Client: This site mixes aromatic side chains and glycine-rich strands with polar loops and acidic groups. How does a small protein cover the greasy parts while satisfying the polar ones? The target is a concanavalin A-like lectin/glucanase from Armillaria.

Target sequence: MLSCLALVASFFAVSSAQQFGPYYSLGATSSYIIEATTTLTPSKVPSPAADRLALWPGMGTDGGGLYQSIVLAVASPESECGGSTGQWCAFASVYDGTQQSGDSVPIDANTPVTINYKYDESNESYTQKVTVNGKVISTITTCPSVSSVAIGWGTAVECQDDACNGTSTTHTYTNTTIVLAAADSSFGSTLSVNLVTASEITSDDNITWTVESISVPEYSW

Starting minibinder: MLDLERAAPDDYEELRDEAAFSFPSEDPNGNYAELLIVRDGDELYAIQYTRRGDDATLELHRVTR

The two are predicted to dock like this:
């Protein structure tokens, strides 16, 4: 008898749920963040191209909201942001029950991307500004929510789908400044890192905290 | 209460309730990931949680000062 071999379509589960790579994390503060700025400089996109690798500095809340401007590598940058092979897509983005984003704009490897989050006390909302070459290329302002203030700031390497079977590329965050609404002398002690190297976090007044550089290596899941 | 070194994916809801804050991520298909920052005394832990359908994982990273 020729077995009706059940052909097991052994598809590798080439895609997985989202996974995180190396990180730099600060929080929780006993205050909240009124402004955070950093400059993210991605290197080359991963090769071969795959969906999806996201690099982002983010601010977390105790209510599940996440302010995250993203520098994204995808299998088809043309479809994602009108880009060409080898380009990243950069955009402002927030998750607060639903995902909202600003314009998605192609950028070349090694382009410094300055990401600013700023809280407006009167509107109880954050505005995100993604700036390249002195020009804001993407922005979003979030409506207030029950947990809208940010109490942590961190960097992420996040893969989805096929990108989780590859290797993320190096990048840096430079000139990071985090401003608290009130002094919190313990904020620097909340530092948690995995596989990154960074300058010492410092503050003269326990309100404005600075990190000169954070270097993120390649990572494979 | 919860022993972090023994934590398993079924402990996620308790870990989420104990976390100081987190970085959640969800895609349109409902796949979920979260980096939880949890303080236990003088120690900080970073916990990666992932969930895809019925498959969940939990990976603990102990932070030393």
């Amino acid at each position: 008898m020729l077995s009706c071999l059940a052909l097991v379509a052994s598809f590798f589960a080439v895609s997985s749920a989202q996974q995180f790579g190396p990180y730099y994390s600060l929080g929780a503060t006993s205050s909240y963040i009124i402004e955070a700025t950093t400059t993210l400089t991605p290197s080359k996109v991963p090769s071969p191209a795959a969906d999806r690798l996201a690099l982002w500095p983010g601010m977390g809340t105790d209510g599940g909201g996440l302010y995250q401007s993203i520098v994204l590598a995808v299998a088809s940058p043309e479809s994602e942001c009108g880009g060409s092979t080898g380009q990243w897509c950069a955009f402002a983005s927030v998750y607060d029950g639903t995902q909202q984003s600003g314009d998605s704009v192609p950028i070349d490897a090694n382009t410094p991307v300055t990401i600013n989050y700023k809280y407006d006390e009167s509107n109880e909302s954050y505005t995100q500004k993604v700036t390249v070459n002195g020009k804001v290329i993407s922005t979003i302002t979030t409506c207030p929510s029950v947990s809208s203030v940010a109490i942590g700031w961190g960097t992420a390497v996040e893969c989805q789908d096929d990108a989780c079977n590859g290797t993320s590329t190096t990048h840096t965050y430079t000139n990071t400044t985090i401003v608290l609404a009130a002094a919190d002398s313990s904020f620097g002690s909340t530092l948690s890192v995995n596989l990154v190297t960074a300058s010492e976090i410092t503050s003269d007044d326990n309100i404005t905290w600075t990190v000169e550089s954070i270097s993120v290596p390649e990572y494979s899941w | 209460m919860l022993d972090l070194e023994r934590a398993a994916p079924d402990d996620y809801e308790e870990l989420r309730d104990e976390a100081a804050f987190s970085f959640p991520s969800e895609d349109p298909n409902g796949n979920y990931a979260e980096l939880l920052i949890v303080r236990d005394g003088d120690e900080l832990y970073a916990i990666q949680y992932t969930r895809r359908g019925d498959d969940a994982t939990l990976e603990l990273h102990r932070v030393t000062r």

Consultant: We can compare candidates, each made by changing the current lead. Every structure and binding effect here is computed, not measured.

Client: What does F21S do, in the binder's first strand?

Consultant: It is predicted to diminish binding. The phenylalanine lies against target L26, G27, A28, I151 and G152. Serine probably covers too little of that patch, and the binder has no reliable placement.

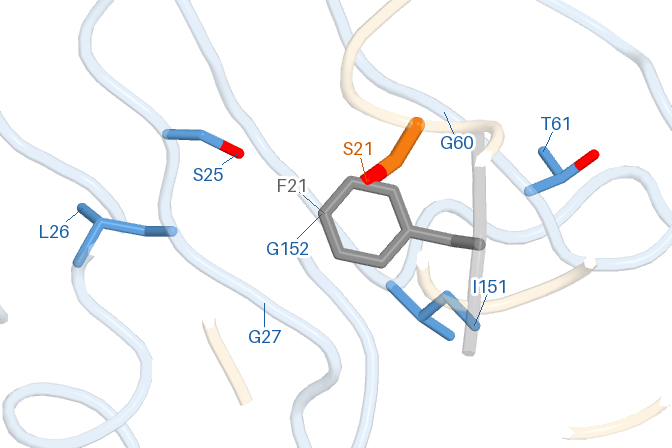
F21S overlaid on the earlier pose near target L26 and I151, with the old side chain gray, the new orange and target residues blue. Each close-up shows one of several predicted models, with close polar atoms joined by dashes; only those that persist from model to model count as bonds in the text.

Client: And H61T, in a binder loop?

Consultant: Affinity is expected to fall. The histidine only grazes target N194, which does little to explain why the pose becomes uncertain.

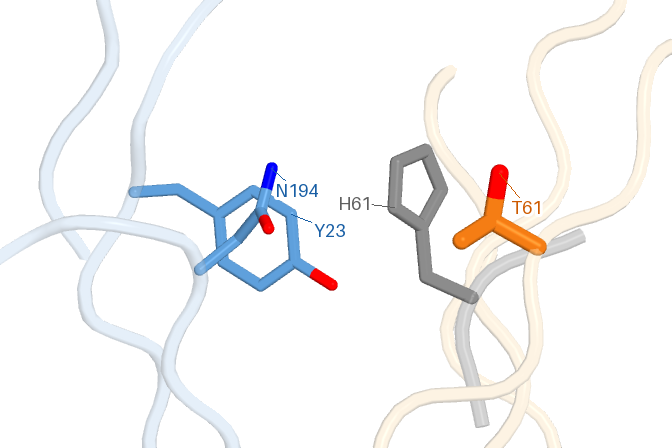
H61T beside target Y23 and N194.

Client: Suppose A20T and F21N in the first strand come with R52E in the third.

Consultant: The set is predicted to be tolerated, with no gain, so the lead stays. Binder T20 turns a faint contact into a backbone hydrogen bond with target A28. N21 trades ring packing for hydrogen bonds to target S25 and the L26 backbone, while position 52 switches from the target's S15 backbone to A17's. The new bonds may offset the missing ring.

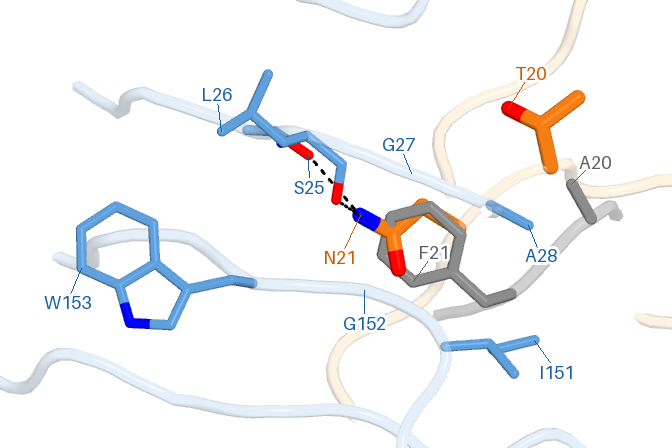
F21N and A20T near target S25, L26 and A28.

Client: What about E26R in the first strand, with E34A and R39K in the second?

Consultant: Together they are predicted to be damaging, leaving the pose unresolved. Binder E26 hydrogen-bonds to target Y95, whereas the other two merely brush target F20 and T190. Losing that acceptor could matter, but it isn't isolated.

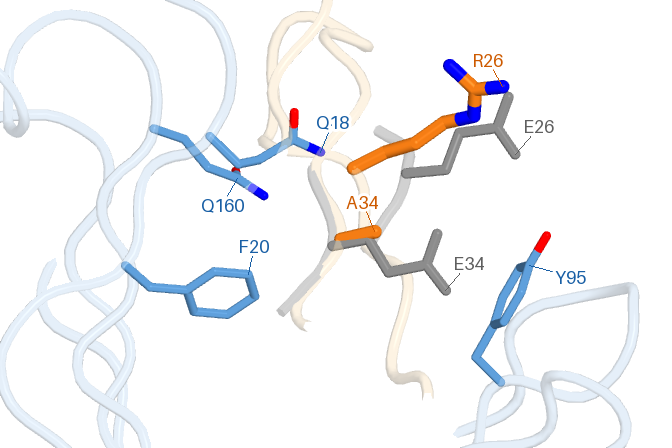
E26R and E34A overlaid on the earlier pose near target F20 and Y95.

Client: Then E26D, with A46M and Q48N in the third strand?

Consultant: This candidate is expected to reduce affinity, and no dependable pose emerges. Shorter side chains may miss target Y95 and the F20 backbone, and methionine may crowd target Y23, which the alanine already touches.

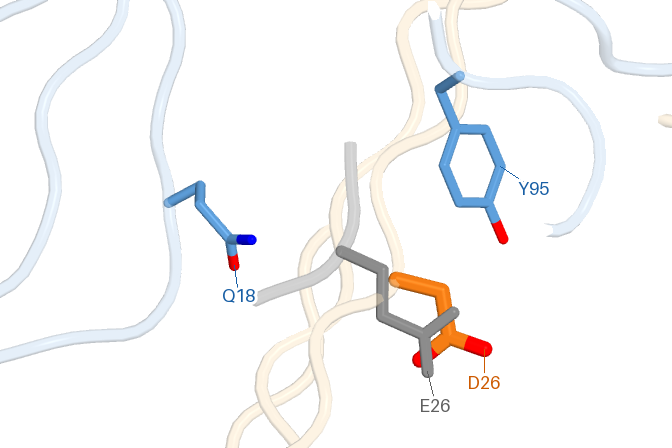
E26D overlaid on the earlier pose near target Q18 and Y95.

Client: How does A46G fare alone?

Consultant: It is predicted to boost binding greatly, and becomes the current lead. The methyl contact with target Y23 gives way to a backbone hydrogen bond. Binder L44 also gains a backbone hydrogen bond to target S192, and binder H61 bonds to N194. Removing the methyl seemingly lets the strand settle closer.

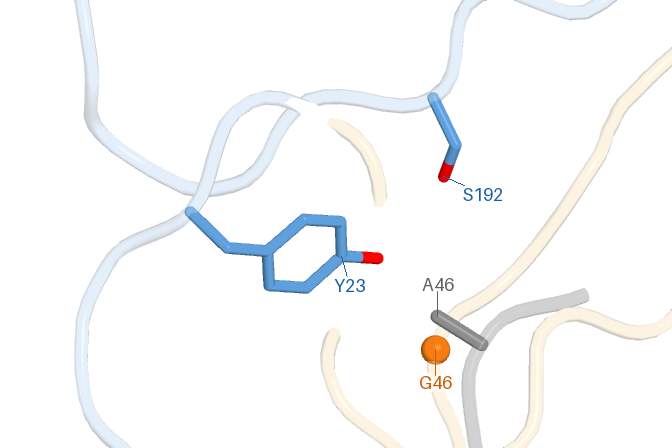
A46G beside target Y23 and S192.

Client: Next is E26R, with N31E and L35Y in the second strand.

Consultant: Expect a large drop in affinity, with no trustworthy pose. The original residues engage target Y95, Q18 and the F20/Y23 pair, respectively. Tyrosine may be too bulky between those rings, though any of the changes could be responsible.

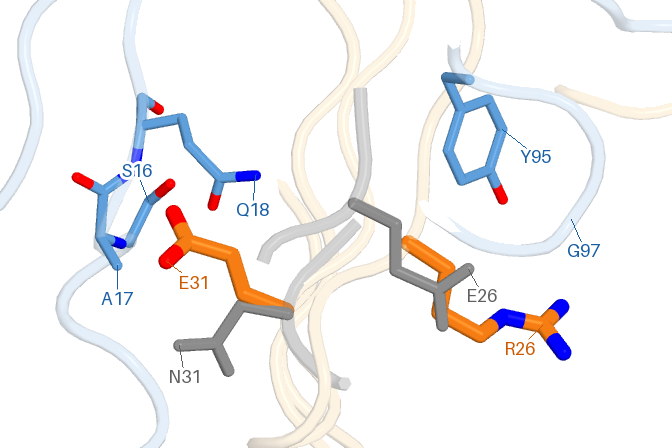
E26R and N31E overlaid on the earlier pose near target Q18 and Y95.

Client: And E34Q, third-strand Y45D and loop change R62K?

Consultant: They are predicted to diminish binding. Positions 34 and 45 stay marginal, and K62 gains a backbone hydrogen bond to target N194. However, binder H61 loses its bond there, and F21 shifts from target L26 toward G60, so the cost may be indirect.

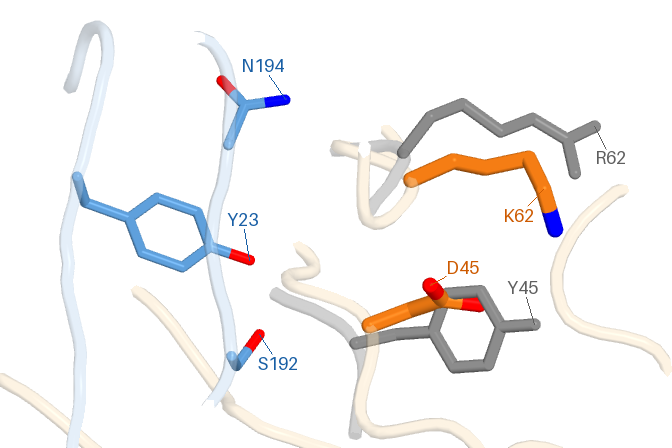
R62K and Y45D near target Y23, S192 and N194.

Client: What of the loop changes P28E, N29R and H61L?

Consultant: These are expected to enhance affinity, and join A46G in the current lead. Positions 28 and 29 previously had no lasting contact. Now E28 skims target F11, and R29 rests against S15 and forms a salt bridge with D161. Binder L61 exchanges the N194 hydrogen bond for packing against target Y23. Both charge pairing and nonpolar contact plausibly help.

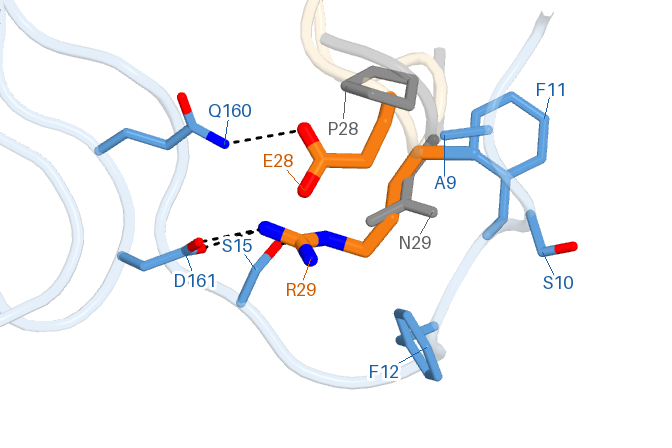
N29R and P28E near target F11, S15 and D161.

Client: Take A33V in the second strand, with L61R and V63L in the loop.

Consultant: The prediction is severely damaging, without a settled pose. Binder A33 sits against target Q18, perhaps with little spare room, and arginine puts charge where leucine meets target Y23. Binder V63 only skirts target V193 to L195.

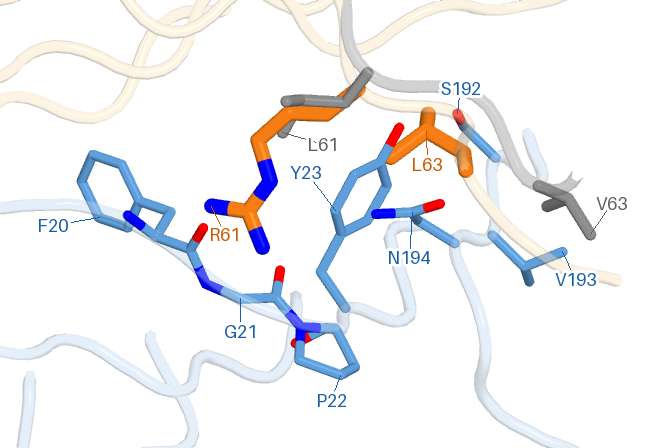
V63L and L61R overlaid on the earlier pose near target Y23 and N194.

Client: What happens with S25W, in the first strand?

Consultant: Predicted binding diminishes sharply. Serine hydrogen-bonds to target Q18 and E158, while tryptophan just leans on them. Despite added packing elsewhere, the bulky ring probably leaves these polar groups unsatisfied.

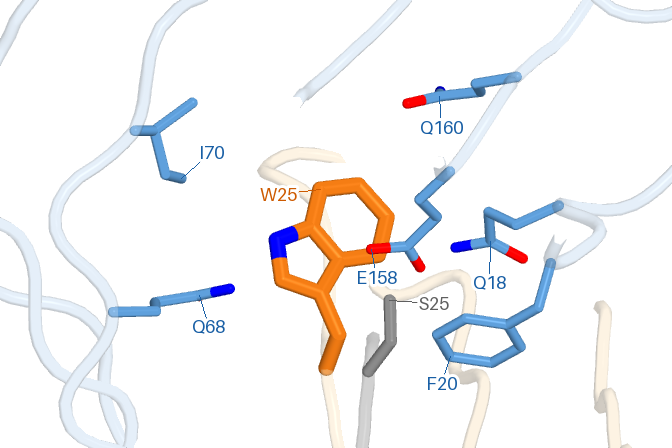
S25W beside target Q18 and E158.

Client: And shortening a loop residue with E28D?

Consultant: That is predicted to be neutral, and isn't kept. The faint touch on target F11 disappears and binder R52 picks up target V14, suggesting the glutamate's contact contributes little.

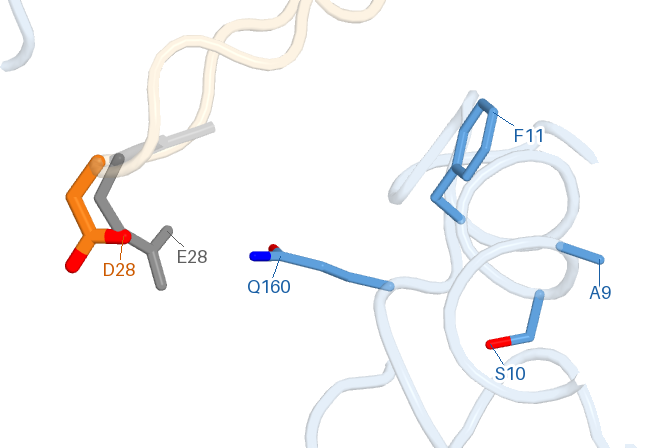
E28D near target F11 and Q160.

Client: How about F21A, D27S and E34K, across the first two strands?

Consultant: They are expected to reduce affinity greatly, and the placement is uncertain. Serine removes a negative charge near target D161, but may sacrifice contact with Q18. Alanine offers neither the ring nor asparagine's hydrogen bonds at the L26 patch, and lysine reverses a peripheral charge. The causes can't be separated.

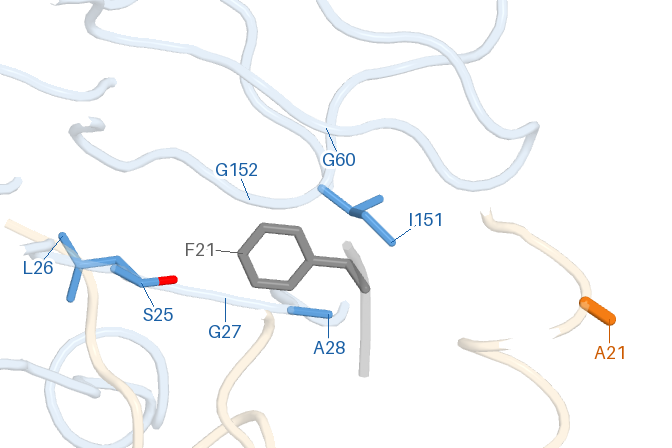
F21A overlaid on the earlier pose near target L26 and I151.

Client: What do E26W, Q48N and L61V give?

Consultant: A large predicted loss of binding, although the new residues still reach target Y95, F20 and Y23, respectively. Elsewhere, binder F21 loses target L26, F23 loses L66 and P24 loses Y95. New contacts nearby apparently don't repay that displacement of the first strand.

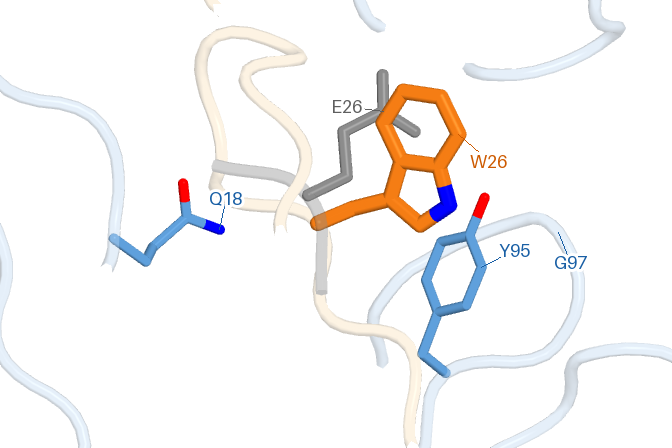
E26W near target Q18 and Y95.

Client: And E34R by itself, in the second strand?

Consultant: It is predicted to be very damaging, with no credible pose. The glutamate hardly meets target F20, so the contacts don't explain this.

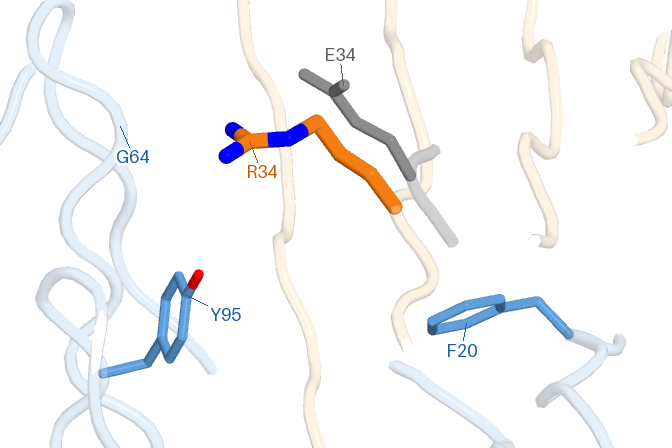
E34R near target F20 and Y95.

Client: What about F23D, in the first strand?

Consultant: Affinity is expected to fall steeply, and the pose is unresolved. The ring nestles against target W56, L66, W153 and G154. Aspartate would lose that coverage and put a charge in nonpolar surroundings.

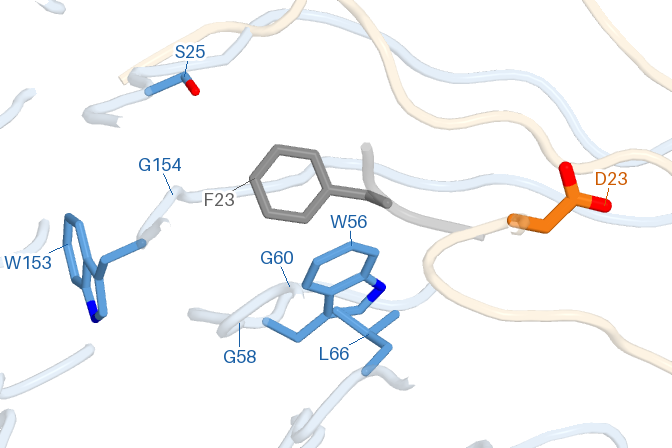
F23D overlaid on the earlier pose near target W56, L66 and W153.

Client: And R52Q, in the third strand?

Consultant: It is predicted to be tolerated, leaving the lead unchanged. Glutamine keeps the hydrogen bond to the target's S15 backbone, adds bonds to the S15 side chain and A17 backbone, and touches S16. Those extras bring no evident gain.

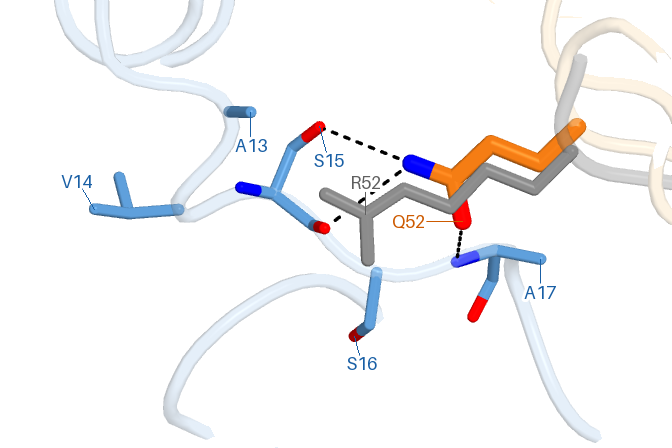
R52Q beside target S15, S16 and A17.

Client: What follows from P24K in the first strand, with R29D and N31D?

Consultant: The combination is predicted to diminish binding heavily. Position 24 leaves target L66 and Y95 for G64, position 29 loses its salt bridge to D161, and position 31 swaps its backbone bond to Q18 for contact with A17. Any of these losses could contribute.

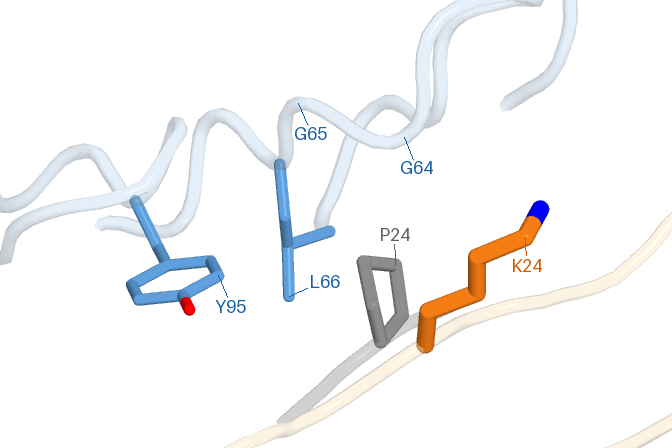
P24K near target G64, L66 and Y95.

Client: Which design comes out best overall?

Consultant: The one carrying A46G, P28E, N29R and H61L. It is expected to enhance affinity greatly over the start, and its interface is confidently modelled.

Final sequence: MLDLERAAPDDYEELRDEAAFSFPSEDERGNYAELLIVRDGDELYGIQYTRRGDDATLELLRVTR

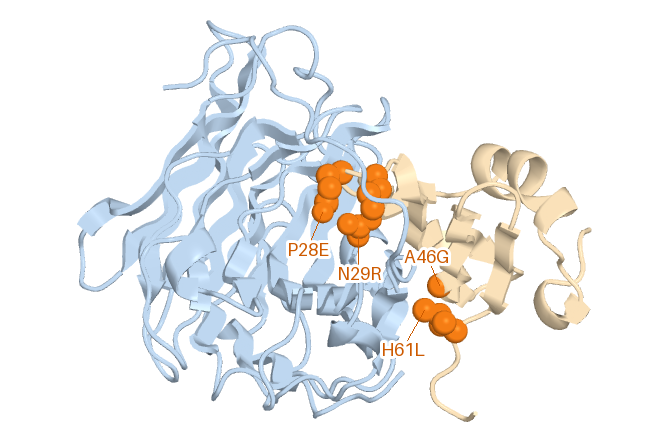
The final complex, with the target pale blue, the binder pale orange and changed side chains as orange spheres.

Client: So what does this target want from a binder?

Consultant: The predictions favor an aromatic ring at binder 23 against target W56 and L66, and a small hydrogen-bonding side chain at 25 for Q18 and E158. Phenylalanine suits binder 21, although asparagine is tolerated alongside other changes. Glycine at 46, close to target Y23, gives the clearest gain.

With evidence only from combined changes, they also favor binder P24 and E26 at target Y95, R29 opposite D161, L35 and Q48 at F20, and L61 against Y23. Positions 28 and 52 allow some variety. The predictions argue against serine at 21, an acid at 23, a bulky ring at 25 and arginine at 34.